# Designing an antibody against SirA

The surface this binder covers on SirA, a sporulation inhibitor of replication from Alkalibacillus, is mostly helical, with loops contributing too. It mixes aromatic and aliphatic side chains with polar and positively charged ones. The binder is an antibody Fv, made of heavy (HC) and light (LC) variable domains. All structures and binding effects described here come from computation, with none measured in a laboratory.

Target sequence: MYQYSLYFFKPTYAIHFYYKVDVLYRFLDQYRKGKYTDDTTQRQVSFVLEYVILNDVYEHLTSQKFSHKLDVKAENNELIIKSDSLDMKAVRNGYAIDVYANSLIDADQLFFQYIKEFHPYVFVVNFDSRECGWILPLAKKANYHI

Starting design: VH: EVKLEESGGGLVQPGGSMKLSCAASGFLKALAVVDWVRQSPEKGLEWVAEIINLGSATAIHYAESVKGRFTVSRDDSKSSVYLQMNSLRAEDTGIYYCSGDLFEYWGQGTLVTVSA VL: QVVLTQSPGIMSASPGEKVTITCSASSSSFPMYWFQQKPGTSPKLWIYSISKLASGVPARFRGSGSGTSYSLTISRMEAEDAATYYCQQLYRNTVTFGGGTKLEIK

Computed backbone of the complex, before any changes:
């Protein structure tokens, strides 16, 4: 069982820090460990990250576009996501959505491929392996229009 | 509300040195990014340098035109960011702004004149 | 380095006219930002991430574009819109501004 933490960056910070992944990793690792407990540090987190409501993710995943591909249940502030024999769980944890899956491939097929259409600036961290990265390449973000 | 105030500008000869200060109203630790931007009639707005403090991570970047001559630094205990300018040239003349939170907040600017 | 070319350098518009200011990047570029500056004041972030309006910016302003070509549009010119507008690009470890467009009211 692997845990992947997803963070949703405000556009300007995502664009500016896109190539500074080591800076982002250290920041997020210190935040999740509770090292940013003072009011000033908590303000910095709120400048950088968007707070994502799990119900908005649920509505996205259960939309007509995806409903034939995924079986999604929302229970007790968790999303249970299934397709064929694959399953995973997503849980909100502060500014993160924590994904629990049996492999990176499962997390990608059941969640990341759909989340990239939910938000253009999603940063994924596996803190156990110290790996991180953006779901979408910057070139696609540069051509994005609302 | 974040407020930024620049100081330290004035007249200086070519080849001289000058240090600019940007005072934040007690909110510097919350500003992950502070930039220096200058303005002249000839070039308009020109980015100069950036200091990043995101959590405990620090990074510093310079425009090619000032690299090796200018140094940016940050002192959280004084709620201030500094721009040390050495080997000044006539083309460095302009109004120098500090800007915070990726250009959301701007000071009033301080004038630097490099002239014989 | 990326060069941003704004057009026109100076223009005038009557109240109620549609205004369009363009910004071209010398190479494939990242999302464009726009700043408004009035004489004797500091620049203000006006449009961010191509098309999003900064807080307090009137709805008559619109940002658009992709690739190397971007525009700031005012649907109906008002006297308070007279200012200099700068485009800007944030890319990796550098920031670049355009040369500016001075917009005057007739």

Numbering runs sequentially along each chain, without an antibody numbering scheme. Binder residues are marked HC or LC, and unmarked residues belong to SirA. Each candidate makes one replacement in the best design so far and is compared with it.

Candidate 1. What happens when HC alanine 30, in CDR-H1, changes to glutamate? Prediction: the replacement is favored by the calculation. The alanine rests against Phe47. Glutamate keeps that contact and reaches Arg43, forming a salt bridge, while HC Phe27 loses its hold on that arginine. The added reach and complementary charge probably explain the gain. This becomes the best design so far.

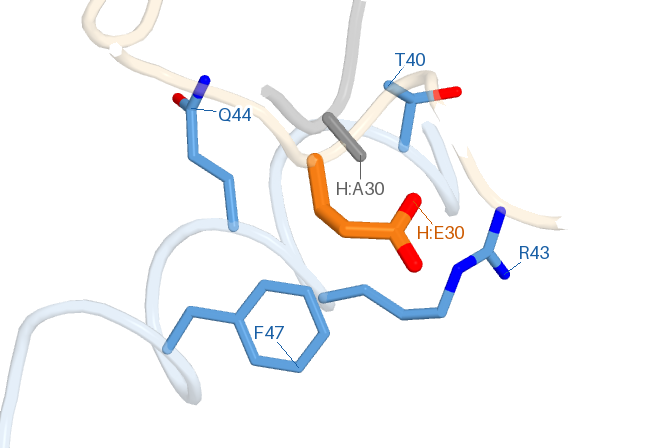
HC alanine 30 to glutamate beside Thr40, Arg43, Gln44 and Phe47, with the old side chain gray, the new one orange and target residues blue. The close-ups each come from a single predicted structure, whose polar contacts are dashed; the text counts only contacts that most of the models share.

Candidate 2. How does HC valine 33 to isoleucine fare in the same loop? Prediction: affinity is lower, so valine stays. Valine touches Phe17, and isoleucine adds Tyr13 and His16. The extra contacts do not explain the loss, though the larger side chain may crowd the site.

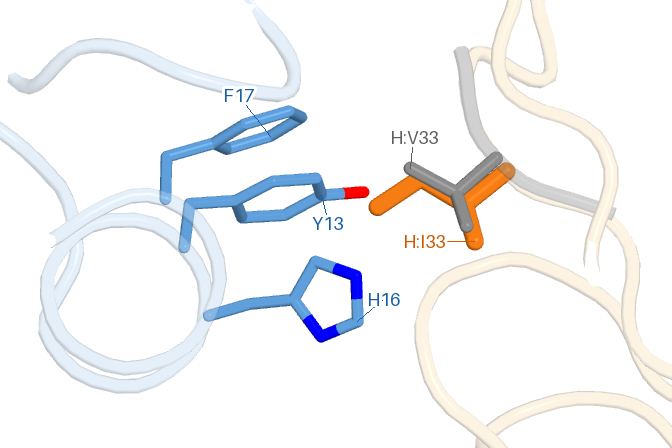
HC valine 33 to isoleucine, with Tyr13, His16 and Phe17.

Candidate 3. What about HC glutamate 30 to glycine? Prediction: the change is harmful, and glutamate is kept. The salt bridge to Arg43 and the packing against Arg43 and Phe47 give way to glancing contact with Thr40, Gln44 and Phe47. This position appears to benefit from a side chain that reaches the helix.

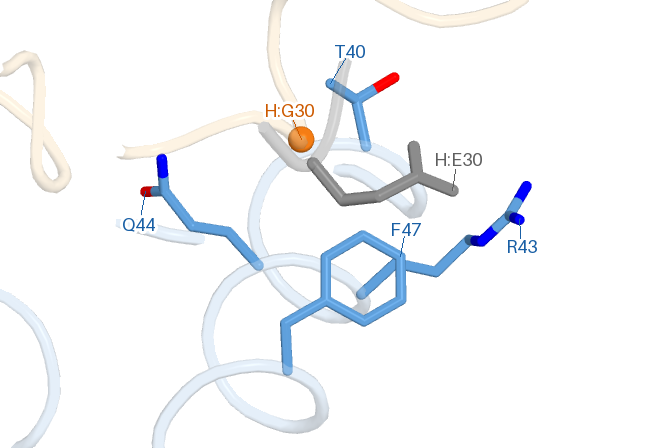
HC glutamate 30 to glycine, near Thr40, Arg43, Gln44 and Phe47.

Candidate 4. What does LC serine 51 to glycine do in CDR-L2? Prediction: affinity is about the same. Neither residue makes lasting contact with SirA, so the hydroxyl probably has little to offer the interface. The replacement is not carried forward.

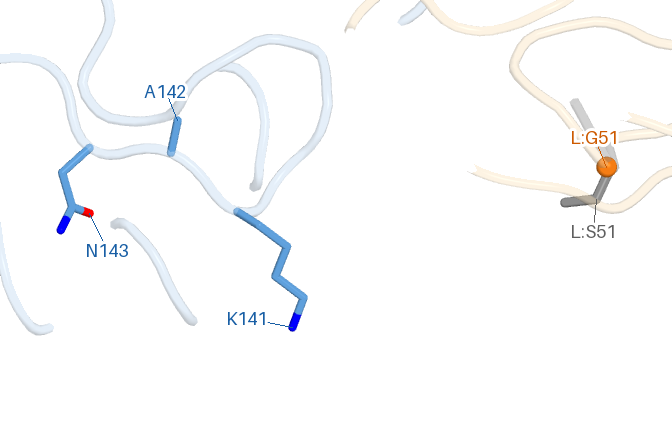
LC serine 51 to glycine, with Lys141, Ala142 and Asn143.

Candidate 5. How does CDR-H1 respond to HC alanine 32 to glutamate? Prediction: the replacement is strongly disfavored and is dropped. Alanine only grazes Tyr13 and Gln44. With glutamate, the binder cannot be placed reliably, so there are no new contacts to interpret. One possibility is that the carboxylate would be shielded from water without a charged partner.

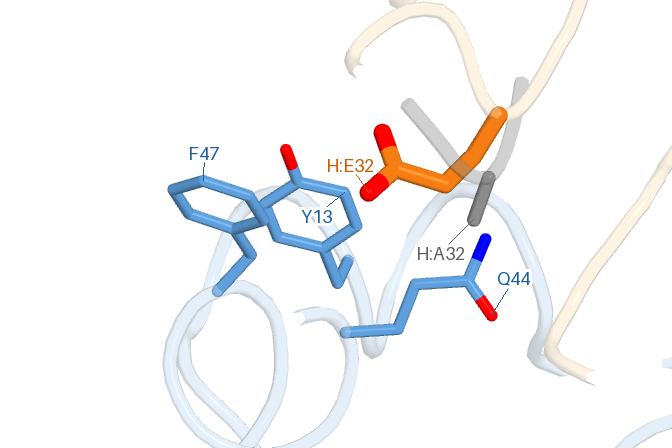
HC alanine 32 to glutamate, with Tyr13, Gln44 and Phe47.

Candidate 6. What follows from LC tyrosine 33 to asparagine, in CDR-L1? Prediction: it is harmless but brings no clear gain, so tyrosine remains. The ring lies against Thr12 and Ile15, whereas the shorter asparagine has no persistent target contact. Meanwhile HC Val33 picks up His16 and LC Tyr48 picks up Thr12, which may compensate.

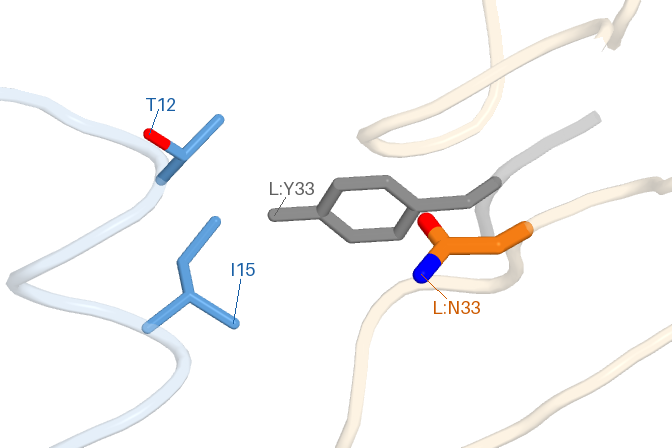
LC tyrosine 33 to asparagine, beside Thr12 and Ile15.

Candidate 7. What is the effect of HC alanine 32 to isoleucine? Prediction: affinity is higher. Alanine's faint contact with Tyr13 and Gln44 becomes real packing against both. HC Val33 also gains His16, although HC Ser56 loses a hydrogen bond to Gln30. Isoleucine seems to fill spare room without bringing the charge that glutamate does. This is now the best design so far.

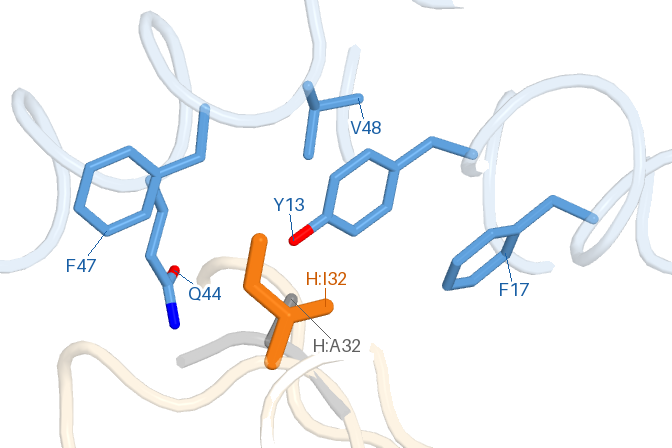
HC alanine 32 to isoleucine, among Tyr13, Phe17, Gln44, Phe47 and Val48.

Candidate 8. How does HC aspartate 101 to methionine perform in CDR-H3? Prediction: the calculation disfavors it, and aspartate stays. A hydrogen bond to Tyr13 is traded for packing on Phe47. Elsewhere, HC Leu54 gains Gln44, but HC Glu50 stops packing against His16 and HC Thr58 loses its backbone hydrogen bond to Arg26. These wider shifts suggest that the longer side chain disturbs the fit.

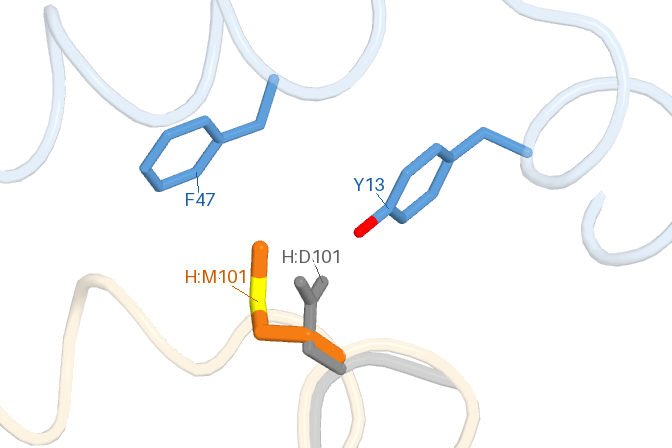
HC aspartate 101 to methionine, beside Tyr13 and Phe47.

Candidate 9. What comes of LC tyrosine 48 to phenylalanine, in the framework? Prediction: affinity is essentially unchanged, and tyrosine is retained. Tyrosine just brushes Thr12, while phenylalanine sits more firmly against it. Neither the hydroxyl nor the closer contact seems to matter much.

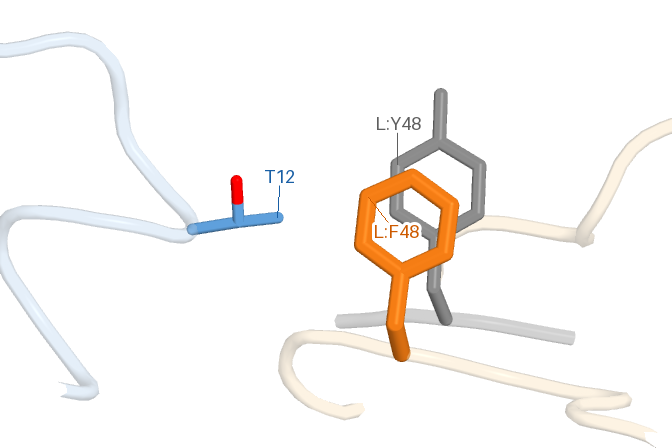
LC tyrosine 48 to phenylalanine, next to Thr12.

Candidate 10. What does HC lysine 29 to tyrosine do in CDR-H1? Prediction: the replacement is helpful and joins the best design so far. Lysine touches Thr40 and makes a backbone hydrogen bond to Gln44. Tyrosine gives up that bond but packs against Thr40, Arg43 and Phe47. HC Leu54 gains Val48 and HC Asp101 gains Phe47, while HC Glu30 loses Thr40 and Arg43, salt bridge included. A broad, neutral ring plausibly suits this arginine and phenylalanine better than a positive charge does, enough to offset the lost ion pair.

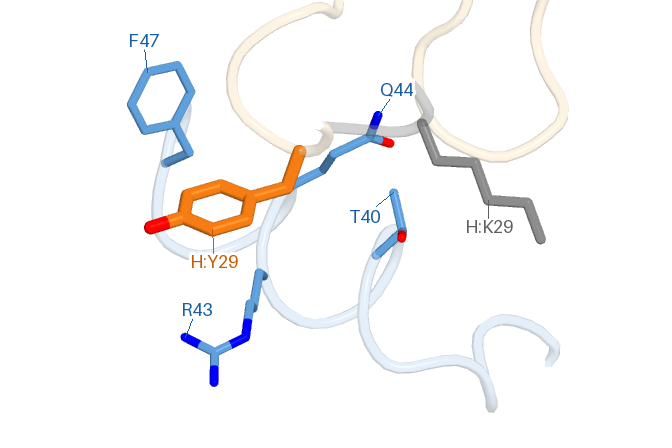
HC lysine 29 to tyrosine, with Thr40, Arg43, Gln44 and Phe47, and the old binder laid onto the new pose.

Candidate 11. How about HC glycine 55 to glutamine, in CDR-H2? Prediction: affinity is much lower, so glycine stays. The backbone hydrogen bond to Gln44 survives, and the new side chain meets Phe27 and Thr41. HC Asn53 gains a backbone hydrogen bond to Gln44, while HC Asp101 loses Phe47. These contacts hardly account for so large a drop. The loop may need glycine's small size or backbone freedom.

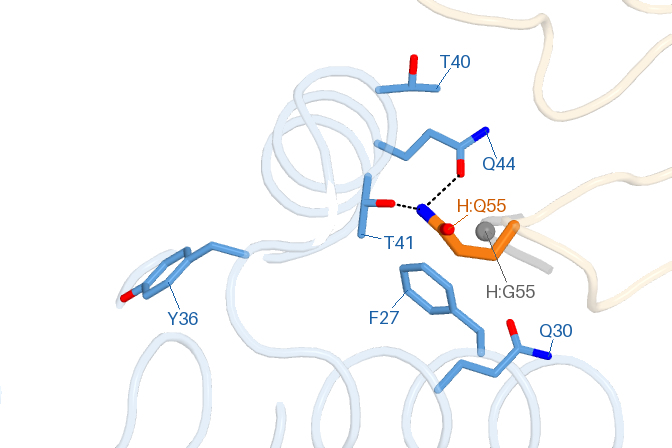
HC glycine 55 to glutamine, with Phe27, Gln30, Tyr36, Thr40, Thr41 and Gln44.

Candidate 12. And HC glycine 55 to isoleucine? Prediction: this is disfavored, though less severely than glutamine, and is set aside. Isoleucine keeps the backbone bond to Gln44 and adds packing with Phe27, Tyr31, Tyr36 and Thr41, but HC Ser56 loses its backbone hydrogen bond to Tyr36. With both a polar and a nonpolar side chain losing to glycine, bulk or backbone strain is the likely problem.

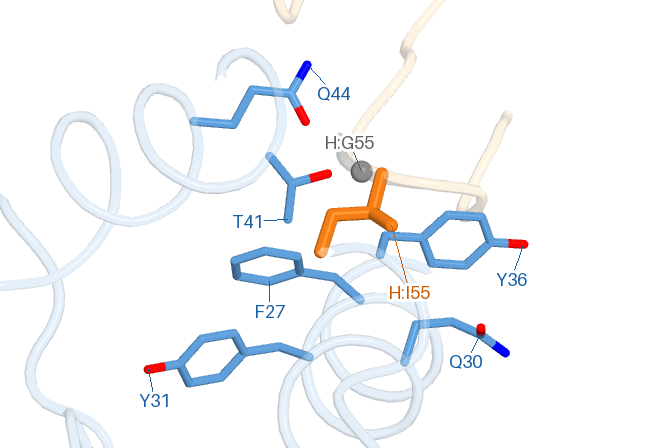
HC glycine 55 to isoleucine, with Phe27, Gln30, Tyr31, Tyr36, Thr41 and Gln44.

Candidate 13. What happens with HC isoleucine 32 to tyrosine? Prediction: the change is very harmful, and isoleucine is kept. Isoleucine nestles against Tyr13 and Gln44, whereas the tyrosine variant yields no dependable arrangement of the complex. The rigid ring is probably too large for the space.

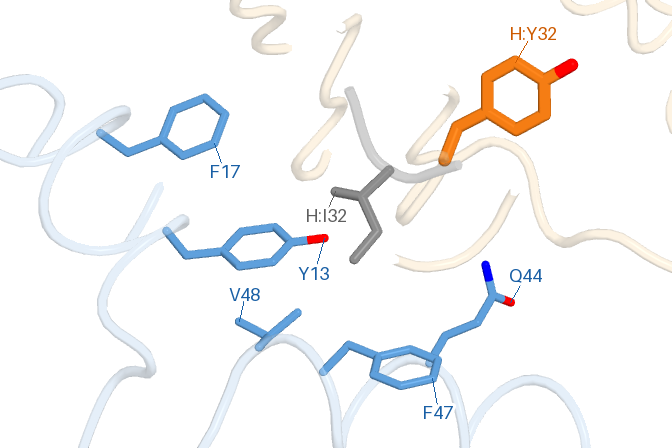
HC isoleucine 32 to tyrosine, with Tyr13, Phe17, Gln44, Phe47 and Val48.

Candidate 14. How does HC isoleucine 32 to aspartate fare? Prediction: affinity is far lower, and the candidate is discarded. The well-defined packing on Tyr13 and Gln44 gives way to an uncertain binder position. Aspartate is small, so its charge is the likelier cause. Together, the variants here suggest a nonpolar site of limited size.

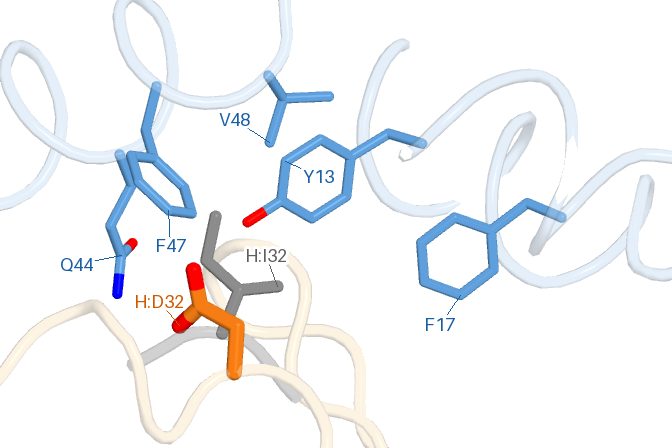
HC isoleucine 32 to aspartate, with Tyr13, Phe17, Gln44, Phe47 and Val48.

Candidate 15. What is the result of LC phenylalanine 30 to glycine, in CDR-L1? Prediction: it is harmful, so phenylalanine remains. The ring packs against Tyr19 and Leu138, while glycine only skims Leu138. HC Ser56 also loses its backbone hydrogen bond to Tyr36. Covering these two loop residues with a hydrophobic ring appears to be worthwhile.

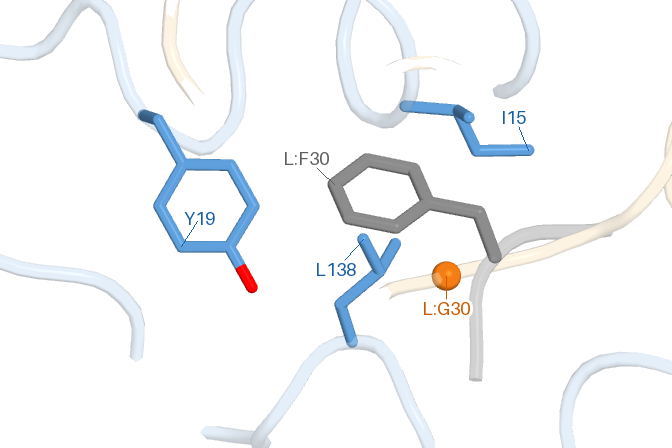
LC phenylalanine 30 to glycine, with Ile15, Tyr19 and Leu138.

Candidate 16. What about HC aspartate 101 to glycine? Prediction: affinity is about level, and the replacement is not adopted. Aspartate hydrogen-bonds to Tyr13 and touches Phe47, and glycine keeps neither contact. Their net contribution seems small, so methionine's earlier penalty more likely reflects its bulk than the missing hydrogen bond.

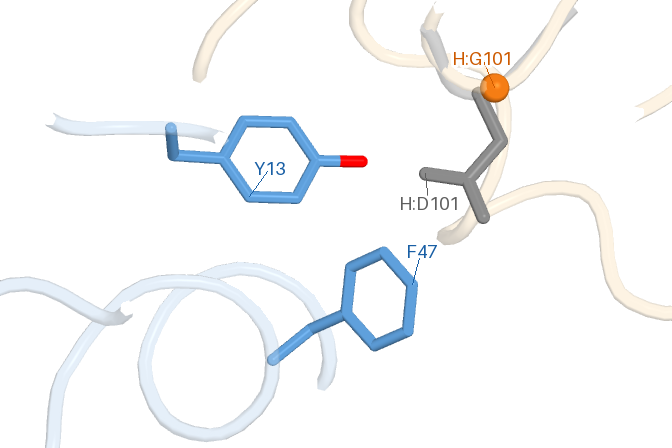
HC aspartate 101 to glycine, beside Tyr13 and Phe47.

Candidate 17. How does CDR-H2 respond to HC alanine 57 to phenylalanine? Prediction: the calculation disfavors it, and alanine stays. Alanine fits against Val23, Arg26 and Phe27, but the ring retains only Val23. HC Asn53 and HC Ser56 gain hydrogen bonds to Gln44 and Gln30, respectively. However, HC Val33 loses His16, and Lys20 loses both its salt bridge with HC Glu50 and its packing with HC Ile52. The ring seems to push the loop out of a snug fit.

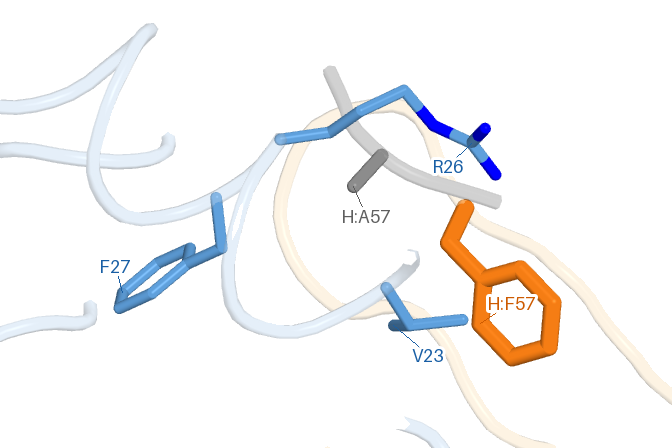
HC alanine 57 to phenylalanine, with Val23, Arg26 and Phe27.

The best design overall is candidate 10, which combines three CDR-H1 replacements: HC lysine 29 to tyrosine, HC alanine 30 to glutamate and HC alanine 32 to isoleucine. Its predicted affinity is far higher than the starting design's, and its interface is modelled with confidence.

Final design: VH: EVKLEESGGGLVQPGGSMKLSCAASGFLYELIVVDWVRQSPEKGLEWVAEIINLGSATAIHYAESVKGRFTVSRDDSKSSVYLQMNSLRAEDTGIYYCSGDLFEYWGQGTLVTVSA VL: QVVLTQSPGIMSASPGEKVTITCSASSSSFPMYWFQQKPGTSPKLWIYSISKLASGVPARFRGSGSGTSYSLTISRMEAEDAATYYCQQLYRNTVTFGGGTKLEIK

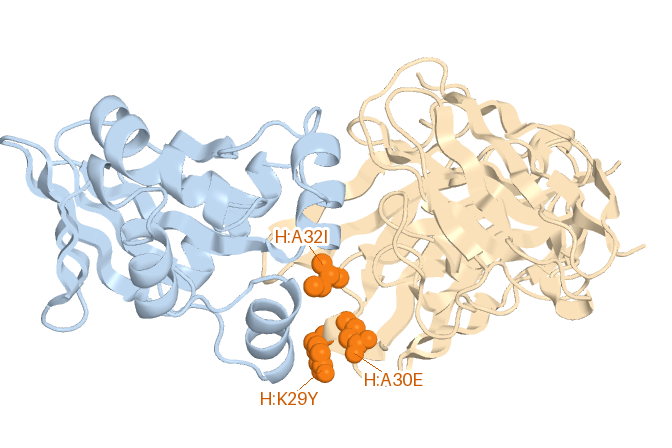
The whole final complex, with SirA pale blue, the binder pale orange and side chains that differ from the start as orange spheres.

So what does SirA want from a binder? The predictions favor close packing along the helix running from Thr40 to Val48. That means an aromatic ring at HC 29 against Thr40, Arg43 and Phe47, and a medium-sized nonpolar side chain at HC 32 against Tyr13 and Gln44. Glutamate is the preferred residue among those tried at HC 30, although it was only compared before HC Tyr29 arrived and ends up touching Phe47 without its salt bridge. The predictions also favor keeping valine at HC 33, glycine at HC 55, alanine at HC 57 and a ring at LC 30 over Tyr19 and Leu138.

Other modelled contacts go untested, including HC Glu50 with His16 and Lys20, HC Leu54 with Phe27 and Val48, and HC Leu102 with Thr12, Tyr13 and His16. LC 33, 48 and 51 tolerate the replacements tried. The calculations argue against an acidic residue or a large ring at HC 32, and against extra bulk at HC 33, 55, 57 or 101, even where it adds contacts.